The binder covered a mixed surface on its target, a YegJ family protein from Mesorhizobium. On one side, helices presented methionines and aromatic rings bordered by charged residues. Beside them, strands offered a tryptophan, an isoleucine and lysines, and beyond these ran a loop rich in glutamate. The binder was a 67-residue minibinder with three helices, the third of which made most of the starting contacts.

The target sequence, possibly one domain of the full protein: MTAATAQALARLDEFLALSEAPPPGTDRFKLKVKVRDGNVTEHFWVIPFRRTETGFVGILANEPEEVHNVVLGQNIEFTRDDVSDWGYTRDGRQVGSFTVCVMFKRISKEEADTMRDKYGFDC

The starting binder: NYADLAKLAKQAKDADNYDDKIALYEDILDRLEKGEIPGVKYKETVSNFAVVVVDKLLIALDKRRRQ

Modelled complex:
């Protein structure tokens, strides 16, 4: 488990409460979810989603590149243990998305600065 | 339109090298910024699609750098 995922999970309950009673100016509440296909694990943004009695259900928003057992737009069921990140938008700014923020350290400063400015990331 | 964006996304997924992948994802994001997708039904889908494409672009930029 990465440091970024640990940050996300530490505040997951706070995120879920917000998603269920969104303050003005917030939207695009999403979860990042692990999907396993044999020995391969791929992460997907799921948006929209809702809580169920046993976990969550939501719409898989990425085209799969590694796994073959799901498709873009599929309604998937998952549990809290499957969650690796979360995020939402507040007044045009990204909140959460800790695994995305890690990527800014892996690309050039110029590319990261462009992505931050263009898509509203503060990290 | 949305059909064009879906074609670009498939081309980006299947691209042979990261420069082409990056260019395709950037093209998708540019088209979304220009608001070329009509209708309320498509607005929500487009917004969700943009979030995903940013993530894919960042992954491609990282992988190109590590090559």
């Amino acid at each position: 488990m990465t440091a970024a995922t640990a940050q996300a999970l530490a505040r997951l309950d706070e995120f879920l409460a917000l998603s269920e009673a969104p303050p003005p100016g917030t939207d695009r509440f999403k979860l990042k979810v692990k999907v396993r296909d044999g020995n391969v694990t791929e992460h997907f943004w799921v948006i929209p989603f809702r809580r169920t009695e046993t976990g969550f259900v939501g719409i898989l928003a990425n085209e799969p590149e590694e796994v073959h057992n799901v498709v873009l737009g599929q309604n998937i069921e998952f549990t809290r243990d499957d969650v690796s990140d979360w995020g939402y938008t507040r007044d045009g700014r990204q909140v959460g998305s800790f695994t995305v923020c890690v990527m800014f350290k892996r690309i050039s400063k110029e590319e990261a600065d462009t992505m931050r400015d263009k898509y509203g990331f503060d990290c | 339109n949305y059909a064009d964006l879906a074609k670009l996304a498939k081309q980006a997924k299947d691209a042979d090298n990261y420069d082409d992948k990056i260019a395709l994802y950037e093209d998708i994001l540019d088209r979304l910024e220009k608001g070329e997708i009509p209708g309320v039904k498509y607005k929500e889908t487009v917004s969700n699609f943009a979030v995903v494409v940013v993530d894919k672009l960042l992954i491609a930029l990282d992988k190109r750098r590590r090559q």

Every structure and outcome here was computed, and none was measured. Each mutant was built from the current lead, the best design up to that point, and compared with it. All substitutions were in the binder.

## Mutant 1: p.Asn48Asp

The substitution p.Asn48Asp, in helix 3, was predicted to be neutral. Asparagine had rested against the target's Ile47, and the similarly sized aspartate kept that contact while also reaching the target's Arg28. An acid beside an arginine looked favorable, but no salt bridge appeared, and the starting design stayed in place.

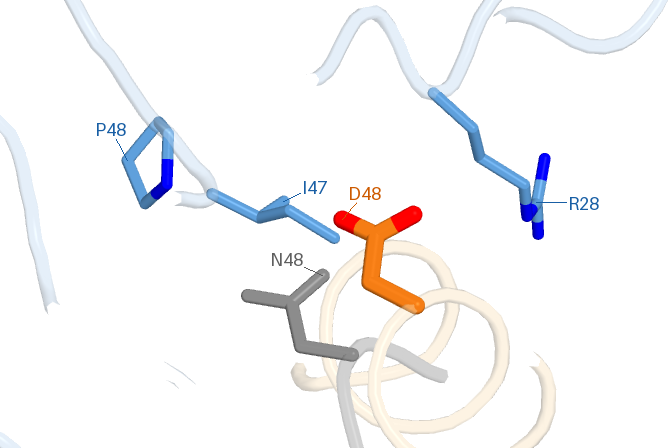
The p.Asn48Asp site with target Arg28, Ile47 and Pro48, showing the old side chain in gray, the new one in orange and target residues in blue. The close-ups each come from a single predicted structure, whose polar contacts are dashed; the description keeps to bonds found in a majority of the models.

## Mutant 2: p.Ile59Glu

Further along helix 3, p.Ile59Glu left the ranking about the same. Isoleucine had only grazed the target's Met103, so there was probably little to lose. The glutamate could not be placed reliably.

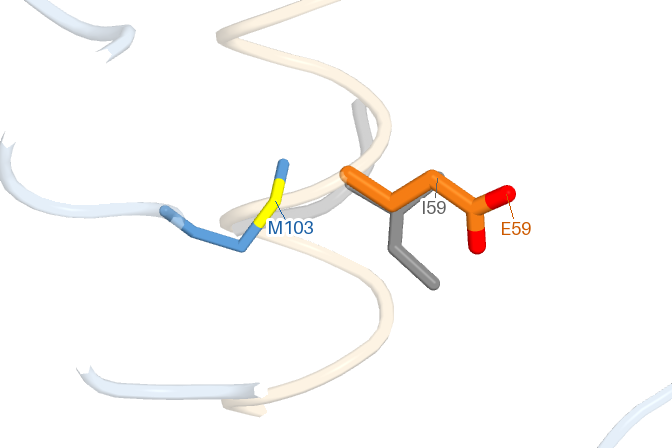
The p.Ile59Glu site beside target Met103.

## Mutant 3: p.Asn48Val/p.Val52Leu

The predicted effect of p.Asn48Val/p.Val52Leu, both in helix 3, was neutral. The binder's Asn48 had touched the target's Ile47, and its Val52 had sat against the target's Ala61 and Asn62. The added hydrophobic surface brought no evident gain, and the new geometry was too uncertain to show why.

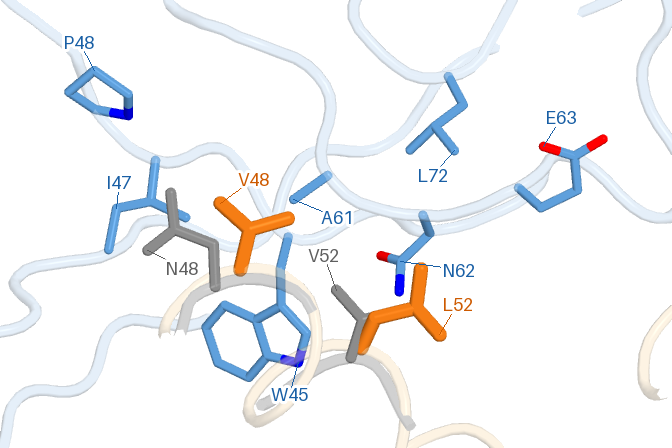
The p.Asn48Val/p.Val52Leu sites among target residues including Trp45, Ile47, Ala61 and Asn62.

## Mutant 4: p.Ser47Lys

With p.Ser47Lys in helix 3, the design ranked level with the current lead. Serine had hydrogen-bonded to the target's Arg28. Lysine still lay against that arginine but formed a salt bridge with the target's Asp27 instead, so one polar interaction may simply have paid for the other.

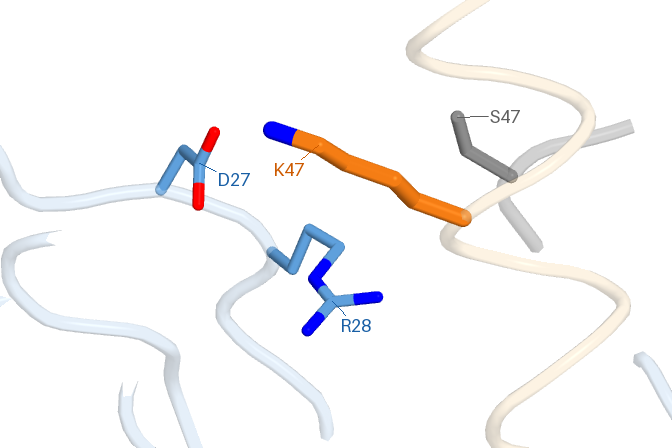
The p.Ser47Lys site with target Asp27 and Arg28.

## Mutant 5: p.Val52Leu/p.Leu57Gln

The helix 3 pair p.Val52Leu/p.Leu57Gln was predicted to be deleterious. The binder's Val52 had met the target's Ala61 and Asn62, and its Leu57 had leaned on the target's Met115. Neither replacement had a dependable position. Since leucine at 52 had appeared in a neutral mutant, suspicion fell on polar glutamine beside a greasy methionine, though that substitution was not tested alone.

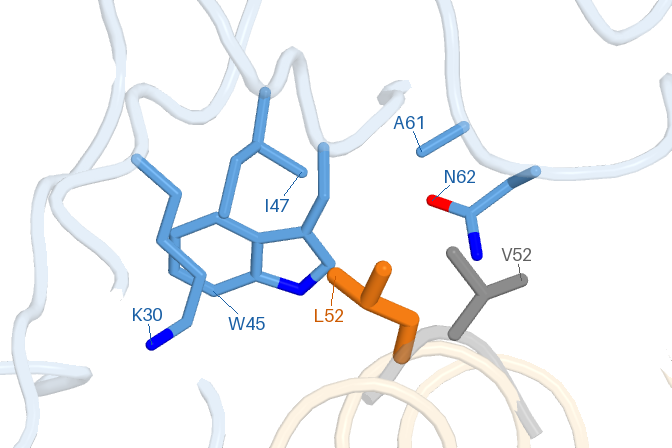
The p.Val52Leu site with target Lys30, Trp45, Ile47, Ala61 and Asn62.

## Mutant 6: p.Tyr2Phe/p.Asn48Asp

Combining a loop and a helix 3 substitution, p.Tyr2Phe/p.Asn48Asp made no real difference to the ranking. Neither ring at position 2 held a steady target contact. This time the binder's Asp48 formed a salt bridge with the target's Arg28 in place of packing against target Ile47. The binder's Lys56 also stopped packing against target Glu65, so gains and losses may have cancelled.

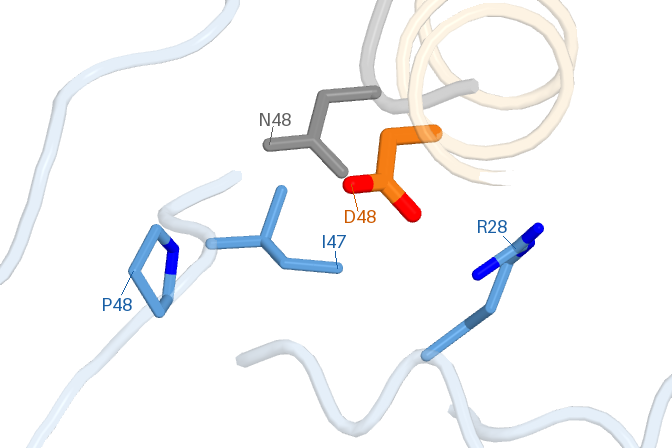
The p.Asn48Asp site near target Arg28, Ile47 and Pro48.

## Mutant 7: p.Arg31Lys/p.Ile37Phe

The outcome for p.Arg31Lys/p.Ile37Phe was predicted to be neutral. Position 31 in helix 2 and position 37 in a loop had no lasting contact with the target before or after. Keeping one basic and the other hydrophobic, away from the interface, apparently changed little.

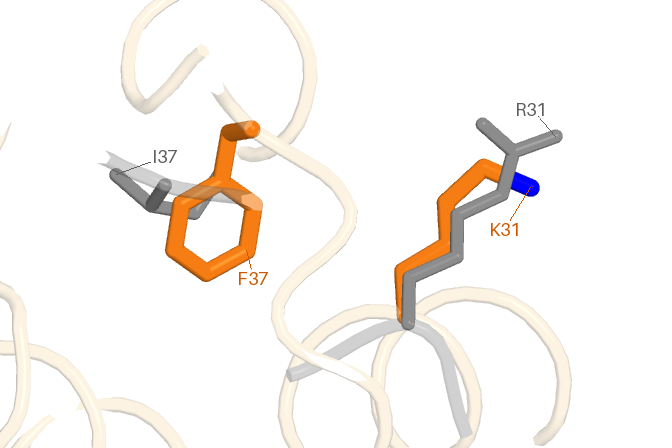
The p.Arg31Lys/p.Ile37Phe sites, with no target residue near enough to draw.

## Mutant 8: p.Lys10Arg/p.Asn48Asp

The modelled interface improved with p.Lys10Arg/p.Asn48Asp, and this mutant became the current lead. In helix 1, Lys10 had lacked a steady partner, whereas arginine lay against the target's Glu63 and formed a salt bridge with it. The binder's Asp48 paired with target Arg28 while still touching target Ile47. Elsewhere, binder Asp55 gained contact with target Val100, and binder Lys56 lost its packing against target Glu65.

Aspartate alone had been neutral, which pointed to the arginine or to the combination. Arginine's broad, flat charged group is well suited to pairing with a carboxylate.

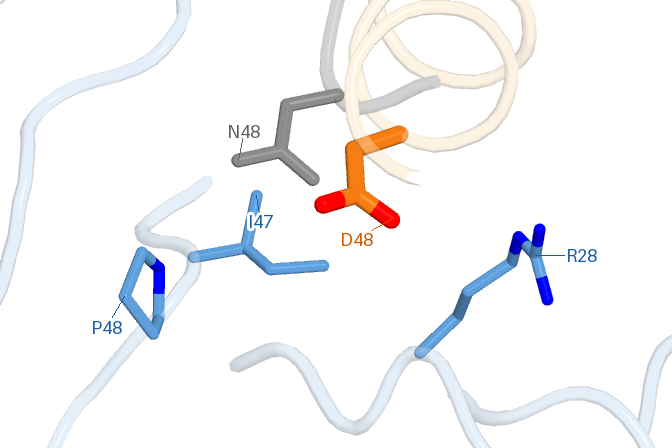
The p.Asn48Asp site alongside target Arg28, Ile47 and Pro48.

## Mutant 9: p.Lys13Tyr

In helix 1, p.Lys13Tyr ranked worse. Lysine had formed a salt bridge with the target's Glu63 and rested against the target's Glu65. Removing a positive charge from beside this acidic loop was a plausible cost, although the model could not settle where tyrosine went.

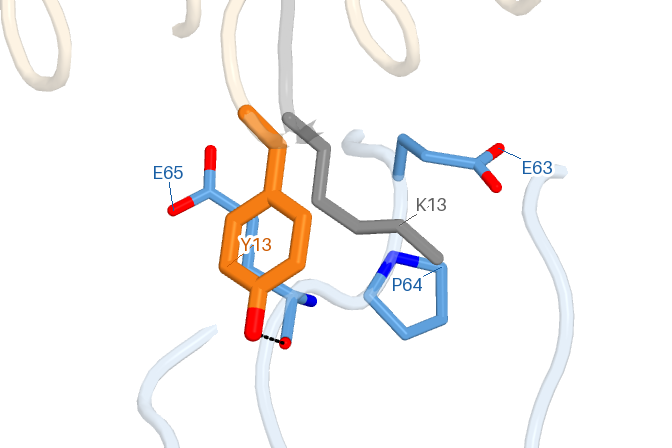
The p.Lys13Tyr site with target Glu63, Pro64 and Glu65.

## Mutant 10: p.Leu58Phe/p.Asp62Thr

The predicted effect of p.Leu58Phe/p.Asp62Thr, in helix 3, was negative. The binder's Leu58 had nestled among target Met103, Phe104 and Met115, while its Asp62 touched target Met103 and formed a salt bridge with target Arg106. No trustworthy arrangement emerged for the replacements. A rigid ring may have crowded the hydrophobic patch, and threonine lacked the charge to pair with arginine, but the two effects could not be separated.

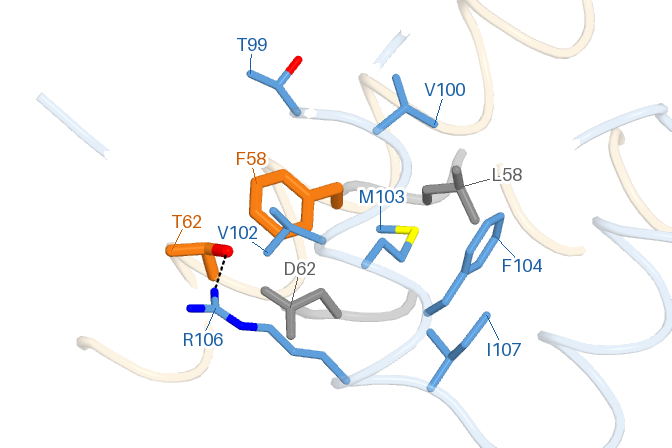
The p.Leu58Phe/p.Asp62Thr sites among target residues including Val100, Met103, Phe104 and Arg106.

## Mutant 11: p.Arg66Glu

Near the end of helix 3, p.Arg66Glu was predicted to be deleterious. The binder's Arg66 had sat close to the target's Arg106, so reversing its charge might have been expected to turn repulsion into attraction. The glutamate's position was unresolved, however, and the contacts did not explain the result.

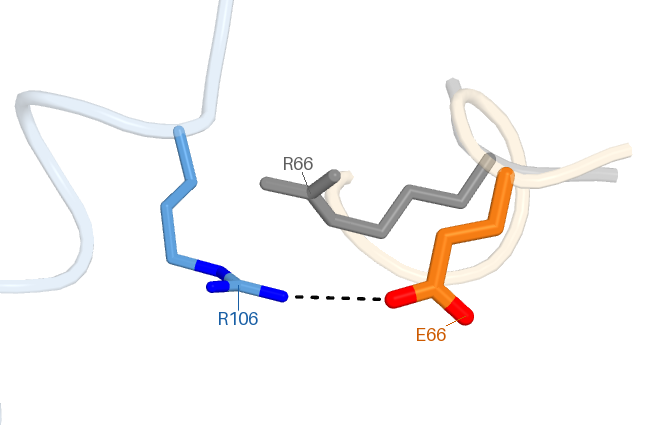
The p.Arg66Glu site beside target Arg106.

## Mutant 12: p.Arg10Asn/p.Ser47Glu/p.Lys56Gly

The triple mutant p.Arg10Asn/p.Ser47Glu/p.Lys56Gly ranked far worse. It removed the side chains behind the salt bridges from binder Arg10 to target Glu63 and from binder Lys56 to target Glu42, along with the serine that hydrogen-bonded to target Arg28. None of the new residues was placed with confidence. Losing positive charge opposite acidic residues was a likely contributor, though no single substitution could be blamed.

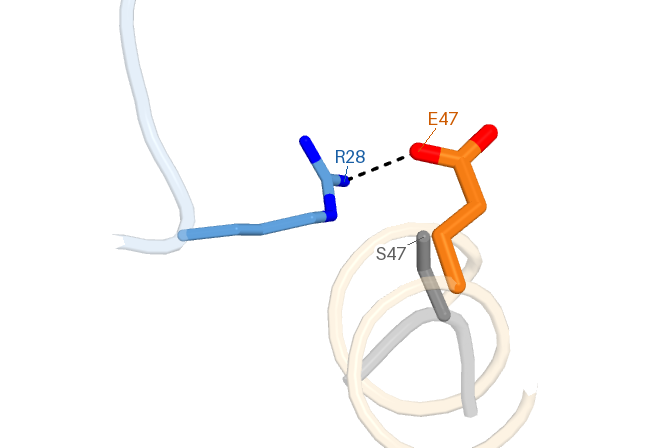
The p.Ser47Glu site beside target Arg28.

## Mutant 13: p.Lys63Gly/p.Arg65Ile

Late in helix 3, p.Lys63Gly/p.Arg65Ile was predicted to be beneficial, and both substitutions were carried forward. The binder's Lys63 had only brushed target Glu66, and glycine made no steady contact. Isoleucine at 65 kept the packing against target Ile107 but gave up a hydrogen bond to the backbone of target Arg106.

These local changes did not explain the gain, which may have arisen further away. Binder Tyr2 now touched target Leu72, and binder Lys56 formed a salt bridge with target Glu65. Meanwhile, binder Lys13 lost its salt bridge to target Glu63, and binder Leu61 lost contact with target Glu111.

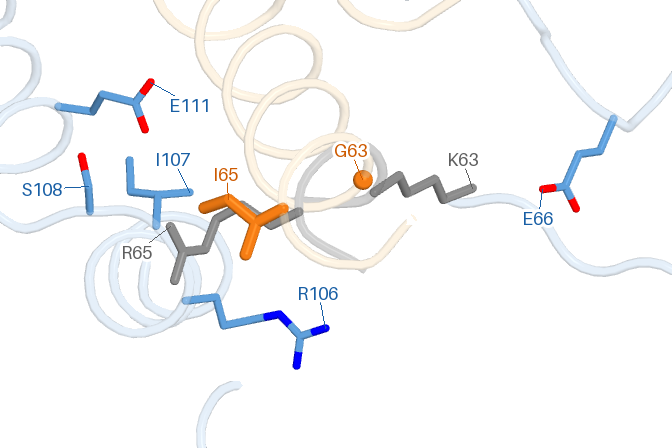
The p.Lys63Gly/p.Arg65Ile sites with target Glu66, Arg106, Ile107, Ser108 and Glu111.

## Mutant 14: p.Val54Tyr

The modelled interface deteriorated sharply with p.Val54Tyr in the middle of helix 3. Valine had fitted against the target's Met115 and Tyr119. The much larger tyrosine probably lacked room there, although no reliable placement was available to confirm a clash.

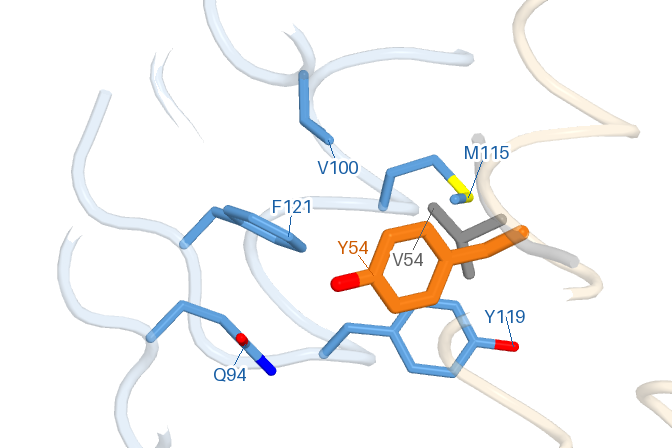
The p.Val54Tyr site with target Gln94, Val100, Met115, Tyr119 and Phe121.

## Mutant 15: p.Lys13Tyr

On the updated background, p.Lys13Tyr ranked far better and became the current lead. Tyrosine lay against the target's Glu65, as lysine had. The binder's Arg10 gained a hydrogen bond to the backbone of target Pro64 while giving up its packing against target Glu63. Binder Val54 and Lys56 also lost contact with target Met115 and Asn62, respectively.

The same substitution had ranked worse in mutant 9, when the lysine still had a salt bridge to lose. With that bridge already gone, a broad ring may have become affordable, though the contacts did not account for the size of the gain.

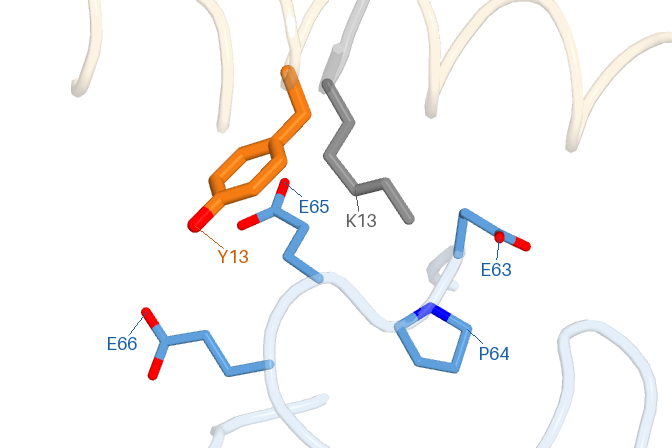
The p.Lys13Tyr site with target Glu63, Pro64, Glu65 and Glu66.

## Mutant 16: p.Arg10Tyr/p.Phe49Tyr

For p.Arg10Tyr/p.Phe49Tyr, in helices 1 and 3, the predicted effect was strongly negative. Tyrosine at 10 merely skimmed target Glu63, losing arginine's salt bridge and backbone hydrogen bond. The binder's Phe49 had rested on target Ala61 and Leu72, but tyrosine there held no steady contact, perhaps because its hydroxyl suited that nonpolar spot poorly. Binder Tyr2, Leu5 and Ala9 lost contacts too, suggesting that either substitution, or both, had loosened this end of the interface.

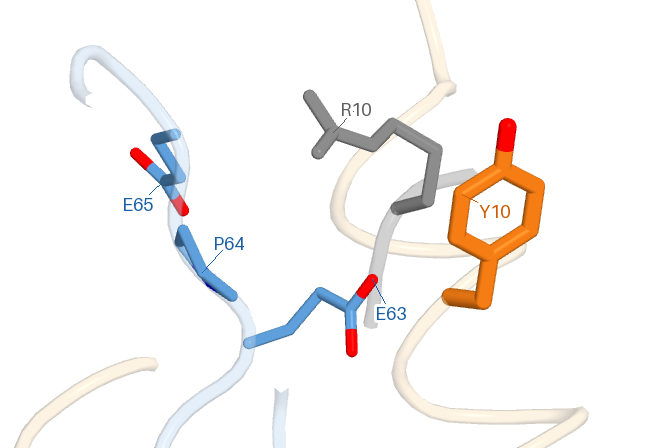
The p.Arg10Tyr site near target Glu63, Pro64 and Glu65.

## Mutant 17: p.Tyr2Leu

In the binder's opening loop, p.Tyr2Leu was predicted to be highly deleterious. Tyrosine had covered the target's Leu72 and Gly73, and the leucine mutant could not be positioned convincingly. A flat ring may suit that surface better than a branched chain. Phenylalanine had been tolerated in mutant 6, although position 2 had no steady target contact then.

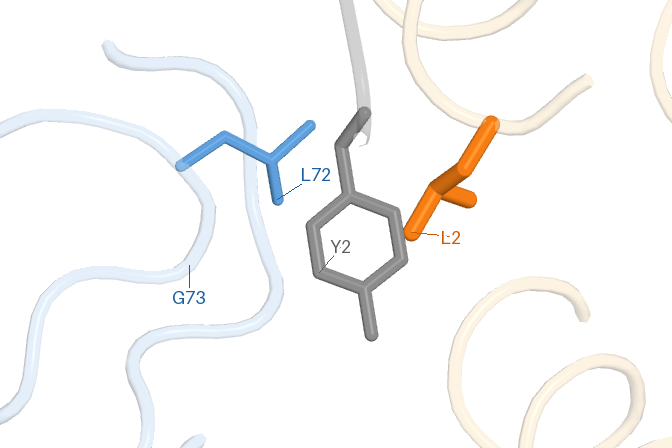
The p.Tyr2Leu mutant laid onto the earlier design's pose, with target Leu72 and Gly73.

## Mutant 18: p.Ser47Glu/p.Ala50Lys/p.Ile65Arg

With p.Ser47Glu/p.Ala50Lys/p.Ile65Arg, all in helix 3, the modelled interface improved greatly, and all three were kept. Lysine at 50 reached the target's Tyr119, where alanine had made no steady contact. Glutamate at 47 gave up serine's contact with target Arg28, and the restored arginine at 65 continued to touch target Ile107.

Elsewhere, binder Tyr13 gained a hydrogen bond to target Glu66, while binder Ala6 and Val54 gained packing against target Glu63 and Met115, respectively. Lysine's long chain lying against an aromatic ring was one plausible benefit, but the credit belonged to the set.

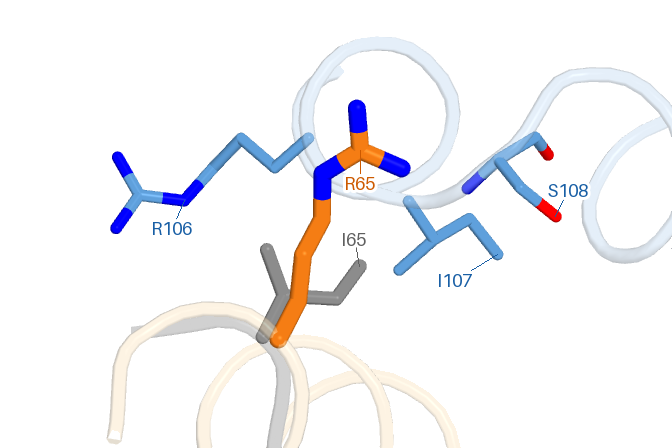
The p.Ile65Arg site with target Arg106, Ile107 and Ser108.

## Mutant 19: p.Leu5Ile/p.Val54Met/p.Asp62Tyr

Spanning helices 1 and 3, p.Leu5Ile/p.Val54Met/p.Asp62Tyr ranked far worse. Isoleucine at 5 lost leucine's contact with target Leu72. Methionine at 54 kept valine's partners and added target Val100, while tyrosine at 62 stayed against target Met103 and Arg106 without the salt bridge. Binder Tyr2, Ala6 and Ala9 also shed contacts. The missing charge pair, extra bulk at 54 or a less settled helix 1 could each have contributed.

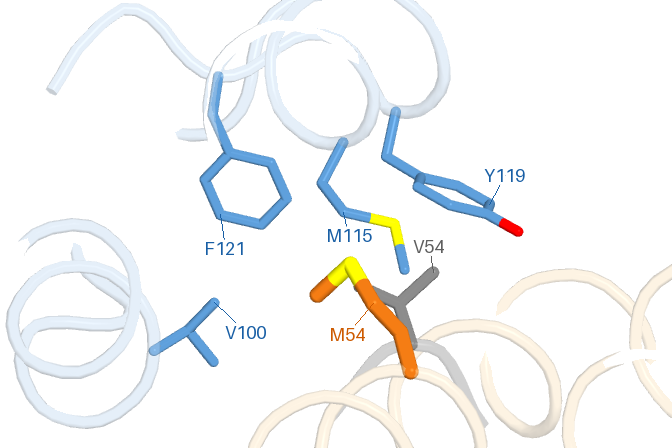
The p.Val54Met site with target Val100, Met115, Tyr119 and Phe121.

## What the predictions favored

The best design overall was mutant 18, which ranked far better than the start. It carried p.Lys10Arg/p.Lys13Tyr/p.Ser47Glu/p.Asn48Asp/p.Ala50Lys/p.Lys63Gly, and its interface was predicted with confidence.

Its sequence: NYADLAKLARQAYDADNYDDKIALYEDILDRLEKGEIPGVKYKETVEDFKVVVVDKLLIALDGRRRQ

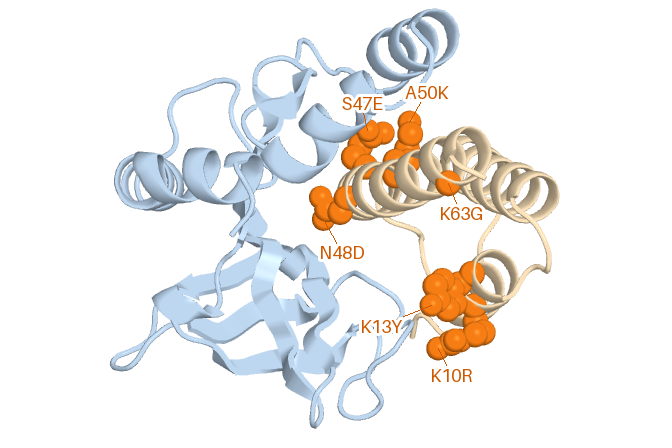
The whole final complex, with the target in pale blue, the binder in pale orange and side chains that differ from the start as orange spheres.

The predictions favored an aliphatic face on the binder's helix 3, with compact Val54 and leucines at 57, 58 and 61 covering the target's Met103, Phe104, Ile107, Met115 and Tyr119. Complementary charges surrounded it: binder Asp48, Asp55 and Asp62 paired with target Arg28, Lys32 and Arg106, and binder Lys56 and Arg64 with target Glu65 and Glu111. Binder Lys50 extended the cover over target Tyr119.

Along the target's acidic loop, the favored binder residues were arginine at 10 and tyrosine at 13, the latter only in a background where lysine there had lost its salt bridge. The binder's Tyr2, Leu5 and Phe49 supplied aromatic and hydrophobic packing around target Leu72.

The predictions argued against tyrosine at binder position 54, leucine at 2 and glutamate at 66. Less directly, because the substitutions came in groups, they disfavored extra bulk at 58, polar groups at 49 and 57, and removal of the charges at 10, 56 and 62.